The target, a TlpA family protein disulfide reductase from Flammeovirgaceae: MISLFFILNFSREAFPQPIPKEDSSFVFLNTNENLSTEKLLDHFKGNYIYIDFWATWCAPCLEEFQCHTSLQKLAEKYSIVLLHISLDREKHEKKWKKRINEYNLTGYHIRADWKLQKDLWKVIFQQESRPSLPRFILIGKNGELINYHTSRPSEIEKLENEINQLAELK

The starting design, a 75-residue minibinder: MDIEELLERAEEFEEEPENAEVEYEGETFILKDATPFEGDDENAFIGLLTLDGKDAELVPAKDFLEDQEELEEEQ

Co-folded model of the target and the binder:
């Protein structure tokens, strides 16, 4: 009775929170050992999600981050969740966070451990023989894969057109 | 060559990318990453950057290692 109430309160405080509408620049998600692609996307159900796949060693990924301000404004306009998934290893966690701060990458952040990377490969990349980074994916409100090659931030007008087509399907 | 050896190469030559050059499917890349796995090395990803730094590719470790073995057999 009392212990159940405390468990719920403490558990809620230990888990990632949704990004507030105000400028809470970065939300780091806990990747605990049982996180799967499905569970990750379920966390955001009810929202459109724009996912970027990147790594600190990926020069073309870093180039796209220079357009992040435009992406952020677009996401705010259409109430789209920004989810940044890094494929960096644990030993590079400091470099990963340094890049996030350097480019002011607002949104949700997860560094995918090997189990999550394996699951991402199975669910998202399995039909590609030679996928590349950066990779941008649009997820629907029910967790469905809408576009797994959506336009990148440097192509902001094309991206907005793609998003507008979703609004017309209401 | 195995994934632990690939990891060591990527880490030793971060500052000197020409020392991390590898061939894969007839093209030359800079080896940037090999995701460590506990007992599942063949399902890891190998991170490759083109020499001009304009394209980054993910390659399943299994495919990469098979390609490397074919290169060794041709010698």
């Amino acid at each position: 009775m009392i212990s159940l109430f405390f468990i719920l309160n403490f558990s809620r405080e230990a888990f990632p929170q949704p990004i507030p509408k105000e400028d809470s620049s970065f939300v780091f998600l806990n990747t605990n050992e049982n996180l799967s692609t499905e569970k990750l996307l379920d966390h955001f159900k009810g929202n459109y999600i724009y996912i970027d796949f990147w790594a600190t060693w990926c020069a073309p990924c870093l180039e796209e981050f220079q357009c992040h301000t435009s992406l952020q404004k677009l996401a705010e306009k259409y109430s789209i969740v920004l989810l940044h998934i890094s494929l960096d290893r644990e030993k590079h966690e400091k470099k990963w966070k340094k890049r996030i701060n350097e480019y002011n990458l607002t949104g949700y952040h997860i560094r995918a451990d090997w189990k999550l990377q394996k699951d991402l490969w199975k669910v998202i990349f399995q039909q590609e023989s030679r996928p590349s980074l950066p990779r941008f994916i649009l997820i629907g409100k029910n967790g469905e894969l809408i576009n797994y090659h959506t336009s990148r931030p440097s192509e902001i007008e094309k991206l907005e057109n793609e998003i507008n087509q979703l609004a017309e399907l209401k | 060559m195995d994934i632990e050896e690939l990891l060591e190469r990527a880490e030793e030559f971060e500052e000197e990318p020409e020392n991390a050059e590898v061939e894969y499917e007839g093209e030359t890349f800079i080896l940037k990453d090999a995701t460590p796995f506990e007992g599942d090395d063949e399902n890891a990803f190998i991170g490759l950057l083109t020499l001009d730094g304009k394209d980054a590719e993910l390659v399943p470790a299994k495919d990469f290692l098979e390609d490397q073995e074919e290169l060794e057999e041709e010698q």

The target's site combined an aromatic loop residue, Trp57, a helix bearing Trp114 and Trp121, and the basic side chains of Arg89, Lys91, Lys118 and Arg130. The binder's fourth strand formed backbone hydrogen bonds with target Pro131 and Leu133. All structures and binding effects described here were computed, not measured.

## Mutant 1

E14Y+F45I+L58S made predicted binding far weaker, leaving no reliable pose. Binder Glu14 had hydrogen-bonded to target His92, while strand residues Phe45 and Leu58 had covered target Trp121, Trp57 and Leu133. Shrinking this hydrophobic surface was a plausible cause.

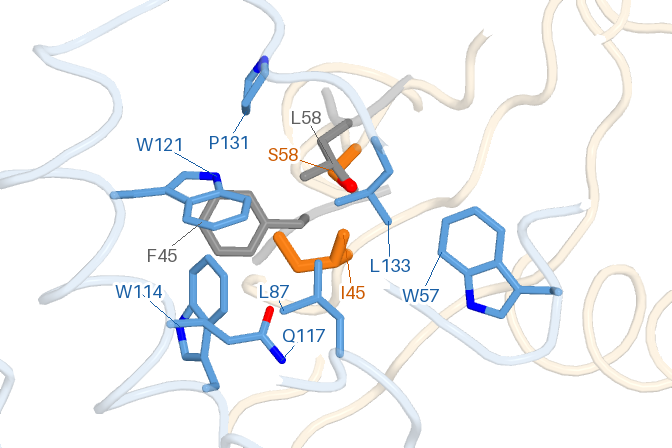
L58S and F45I near target Trp57, Trp121 and Leu133, with old side chains gray, new ones orange and target residues blue. In every panel, a dashed line is a polar contact in that particular model; the text follows the consensus of the predictions, so the two can differ.

## Mutant 2

D40N+D55K was superior by the score and was carried forward. Binder loop position 40 lost its salt bridge to target Lys118, while position 55 still only grazed target Pro60. These contacts did not explain the gain.

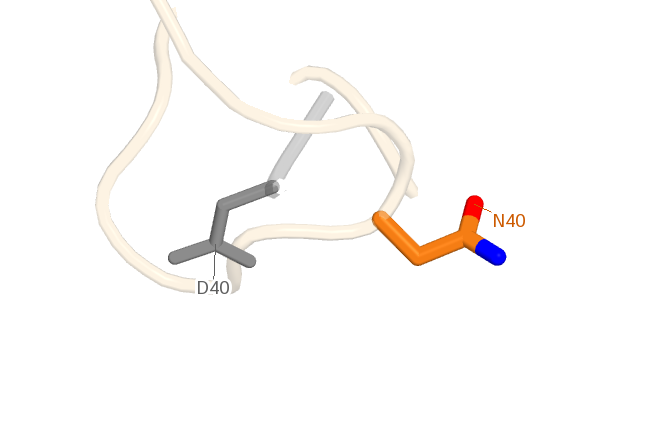
D40N, with the old binder laid onto the new pose.

## Mutant 3

K32A+E38P+N40D strengthened predicted binding and became the best design so far. In the binder, Ala32 rested against target Trp57 as lysine had, Pro38 gave the loop a new nonpolar contact with target Trp114, and Asp40 recovered the salt bridge to target Lys118. Any of these could have contributed.

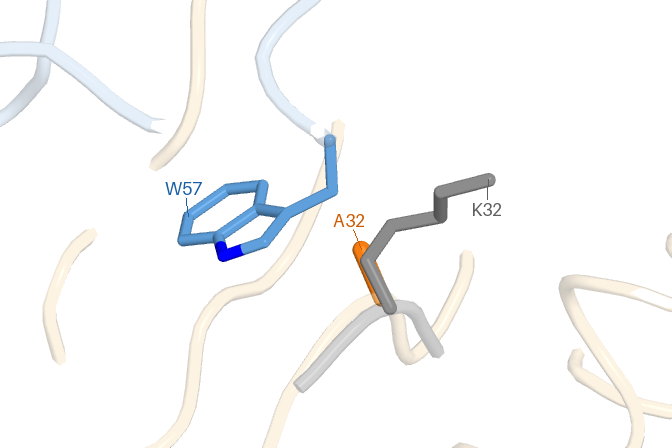
K32A beside target Trp57.

## Mutant 4

L7M+A56D+E57S was expected to hurt greatly, and no dependable complex emerged. On the binder's fourth strand, Ala56 had lain against target Trp57 and Glu57 had paired with target Arg130. Introducing charge at a snug nonpolar contact while removing the neighboring salt bridge may have been too costly.

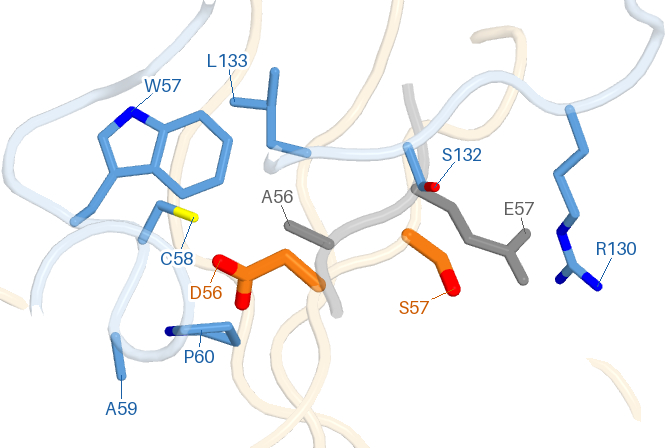
A56D and E57S near target Trp57, Arg130 and Leu133.

## Mutant 5

With D40A+E57Q, predicted binding was weaker. Binder Ala40 lost contact with target Lys118, and Gln57 met target Arg130 through a hydrogen bond and packing instead of a salt bridge. Neutralizing both acids probably made a poorer match for this basic surface.

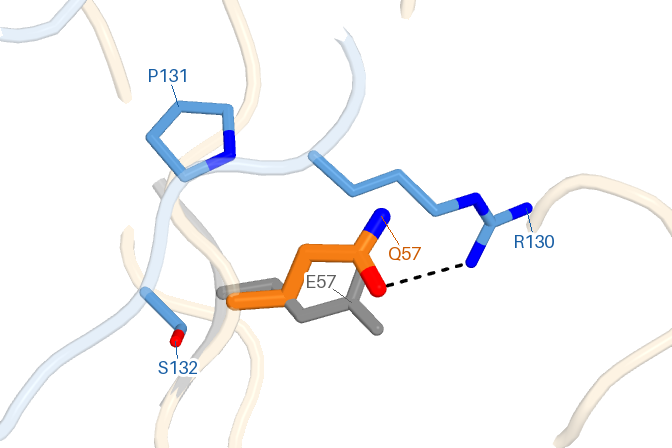
E57Q near target Arg130, Pro131 and Ser132.

## Mutant 6

A32N+K54R was inferior by the score. Binder Asn32 still touched target Trp57, though a polar amide may have suited the ring less than alanine's methyl group. Loop residue Arg54 only skimmed the target, and binder Leu49 lost its contact with that tryptophan.

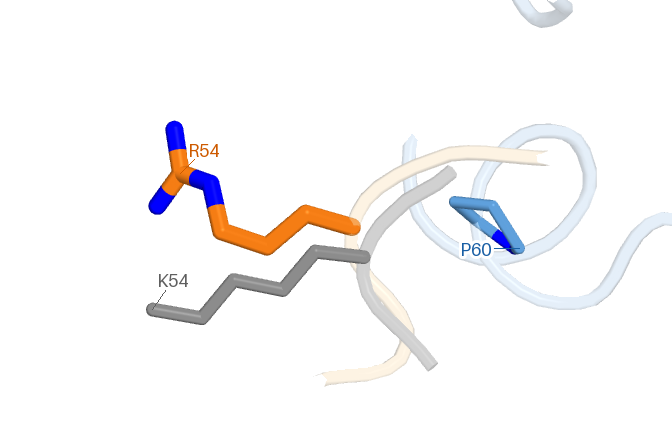
K54R near target Pro60.

## Mutant 7

L7N+E11L+F37I left predicted binding about the same and was not kept. The binder's first helix traded Glu11's salt bridges to target Arg89 and Lys91 for a hydrogen bond from Asn7 to that lysine. Binder Ile37 retained target Trp114 but lost Gln117 and Lys118. New contacts from binder Thr35 and Pro36 may have offset the losses.

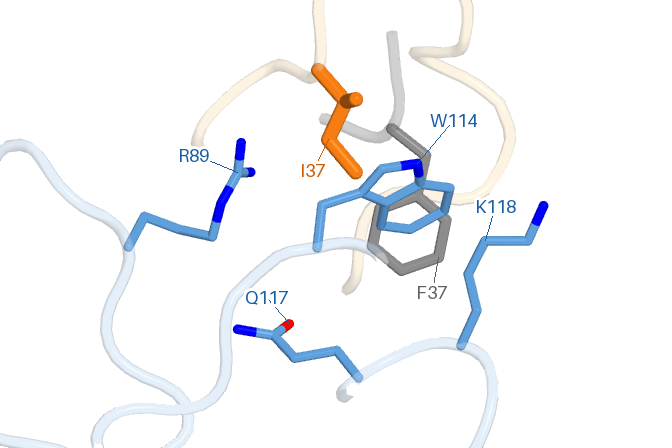
F37I near target Trp114, Gln117 and Lys118.

## Mutant 8

A34V+D40N+N43D was expected neither to help nor to hurt, and was set aside. The salt bridge to target Lys118 passed from binder position 40 to Asp43, suggesting that either loop position could supply the acid. Binder Val34 gained a backbone hydrogen bond to target Arg89.

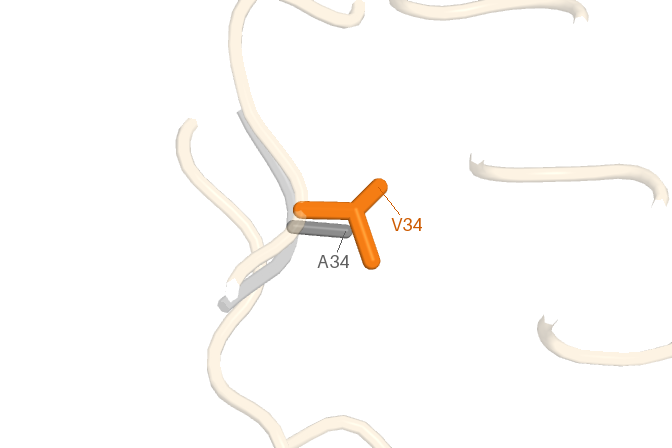
A34V on the binder.

## Mutant 9

Predicted binding was much weaker for L7Q+K55I+A56M. Binder Met56 kept the backbone bond to target Leu133 and reached beyond Trp57 to Cys58 and Pro60, while binder positions 7 and 55 stayed peripheral. However, binder Asp33 lost its polar links to target Trp57 and Arg89. The larger side chain may have disturbed the fit despite touching more of the target.

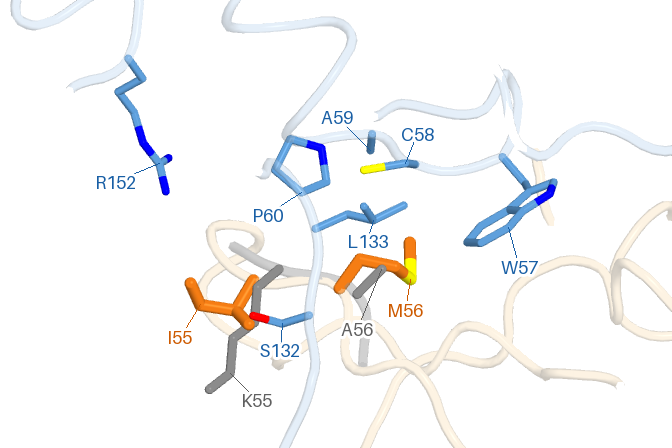
A56M and K55I near target Trp57, Cys58, Pro60 and Leu133.

## Mutant 10

A32P+P38E was roughly level by the score and was not adopted. Binder Pro32 stayed against target Trp57, but Glu38 gave up proline's contact with target Trp114. The pose shifted and exchanged several polar contacts, obscuring each mutation's effect.

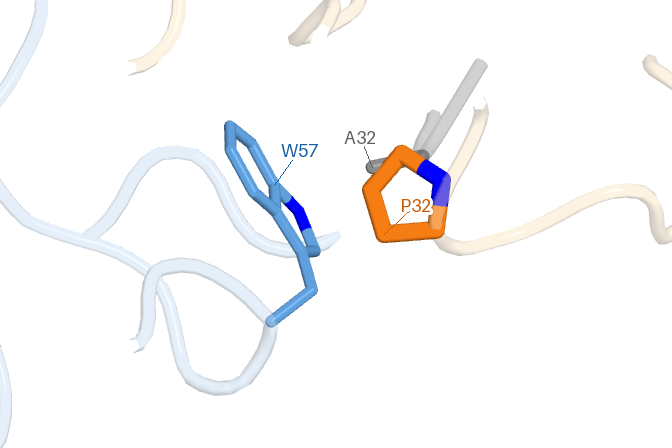
A32P beside target Trp57.

## Mutant 11

K55L+A56W was far inferior by the score, and the binder could not be placed reliably. Its Lys55 had been marginal, whereas Ala56 had sat against target Trp57 with its backbone bonded to target Leu133. An indole ring probably could not fit where the chains ran so close.

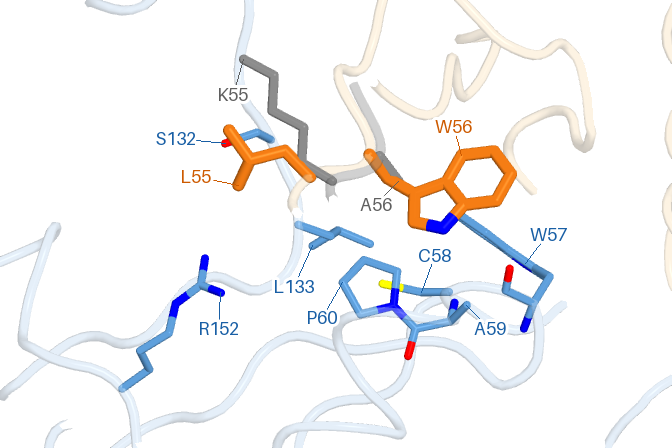
A56W and K55L near target Trp57, Pro60 and Leu133.

## Mutant 12

A34E+P38M+L49W was expected to hurt severely and gave no credible pose. Binder Leu49, on the third strand, had touched target Trp57, so tryptophan may have crowded that contact. Replacing binder Pro38 beside target Trp114, or Ala34 near target Arg89, could also have mattered.

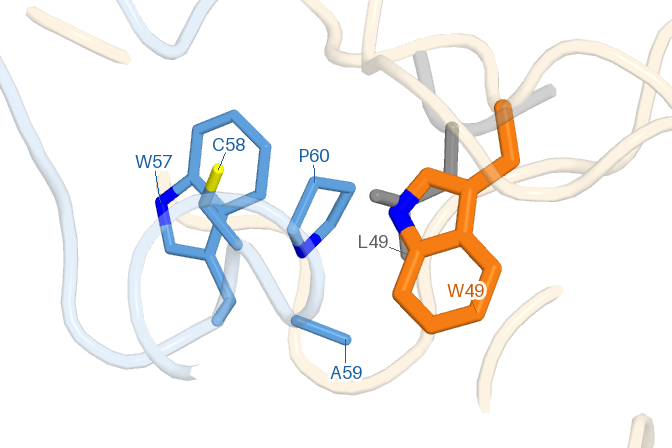
L49W near target Trp57, Cys58, Ala59 and Pro60.

## Mutant 13

E14D+A34I+T50S gave stronger predicted binding and replaced mutant 3 as the best design so far. On the binder's first helix, the shorter Asp14 kept the hydrogen bond to target His92 and added a salt bridge to Lys95. Binder Ile34 gained a backbone hydrogen bond to target Arg89, while Ser50 made no lasting contact. The new bonds may have helped, although similar ones had appeared in mutant 8 without a net gain.

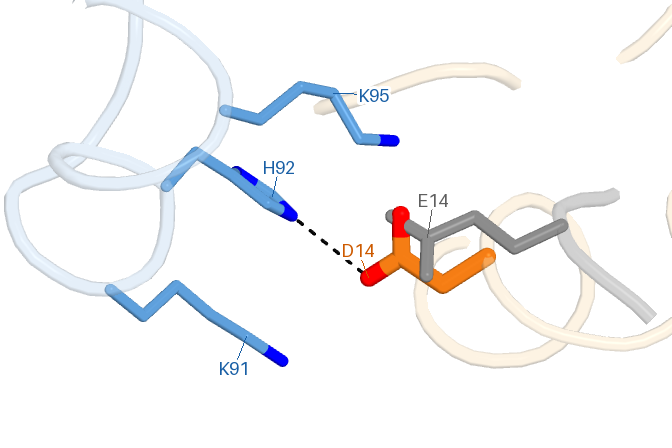
E14D near target Lys91, His92 and Lys95.

## Mutant 14

G47V+K54A sharply weakened predicted binding, and no trustworthy pose remained. Binder Gly47, on the third strand, had just brushed target Trp57, as binder Lys54 had target Pro60. Such slight contacts explained little, though there may have been no room for a branched side chain in place of glycine.

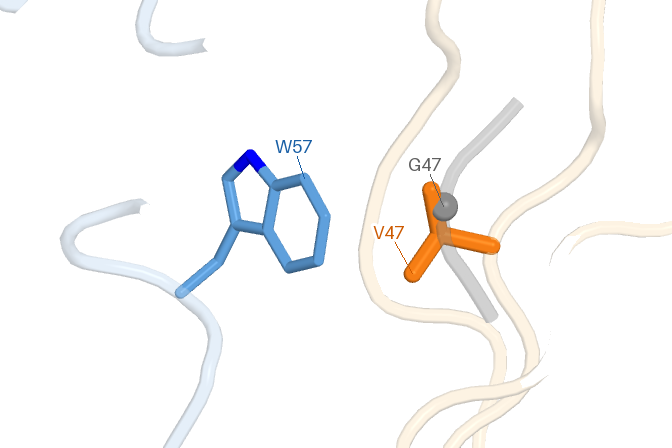
G47V beside target Trp57.

## Mutant 15

By the score, D33W+L48F+L49F was far inferior. Binder Trp33 lay against target Arg89 and hydrogen-bonded to the Leu87 backbone, but lost aspartate's salt bridge to the arginine. Binder Phe48 remained marginal, and Phe49 and Ala56 no longer sat closely against target Trp57. Added bulk seemed to have spoiled the fit around that ring.

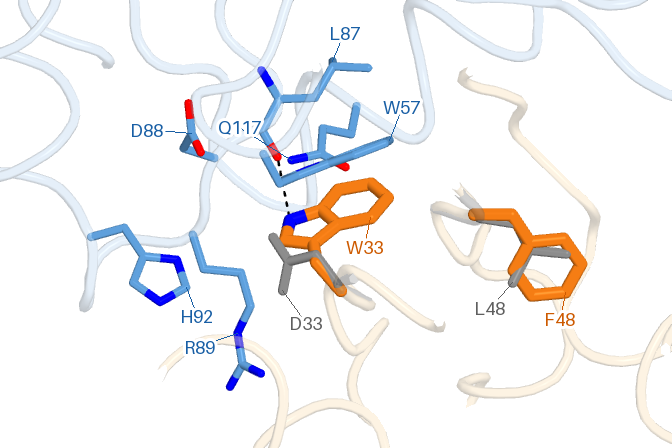
D33W and L48F near target Trp57, Leu87 and Arg89.

## The final design

Mutant 13 was the best overall, with a confidently modelled interface and far stronger predicted binding than the starting design. It carried E14D+K32A+A34I+E38P+T50S+D55K.

Its sequence: MDIEELLERAEEFDEEPENAEVEYEGETFILADITPFPGDDENAFIGLLSLDGKKAELVPAKDFLEDQEELEEEQ

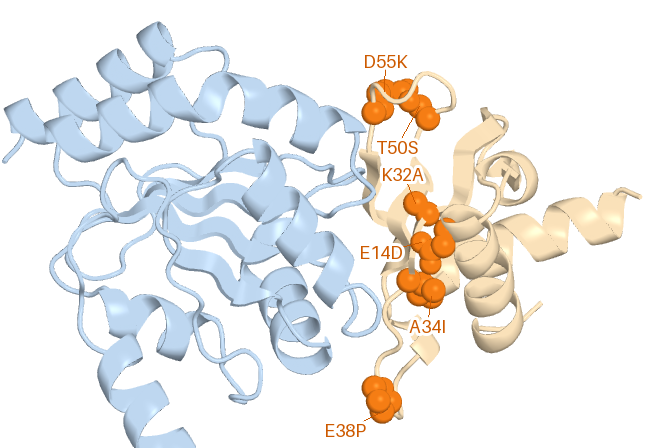
The final complex, with the target pale blue, the binder pale orange and side chains that differ from the start as orange spheres.

The predictions favored a close nonpolar fit around target Trp57, supplied by binder Phe13, Ala32, Leu49, Ala56 and Leu58, with the last two also bonding to the target's backbone. Binder Phe37, Pro38, Phe45 and Pro60 extended the hydrophobic surface over target Trp114 and Trp121.

Around this core, the favored design set acids against the target's bases: binder Asp14 with Lys95, Asp33 with Arg89, Asp40 with Lys118, and Glu25 and Glu57 with Arg130. This rim was more forgiving, since some mutants lost the acid at binder position 11 or 40 without a net penalty.

The predictions disfavored mutants that added bulk at binder positions 33, 47 or 49, put bulk or charge at 56, shrank 45 and 58 together, or removed the acid at 57. Because every mutation was tested alongside others, these preferences remained inferences, the best supported being a small side chain at position 56.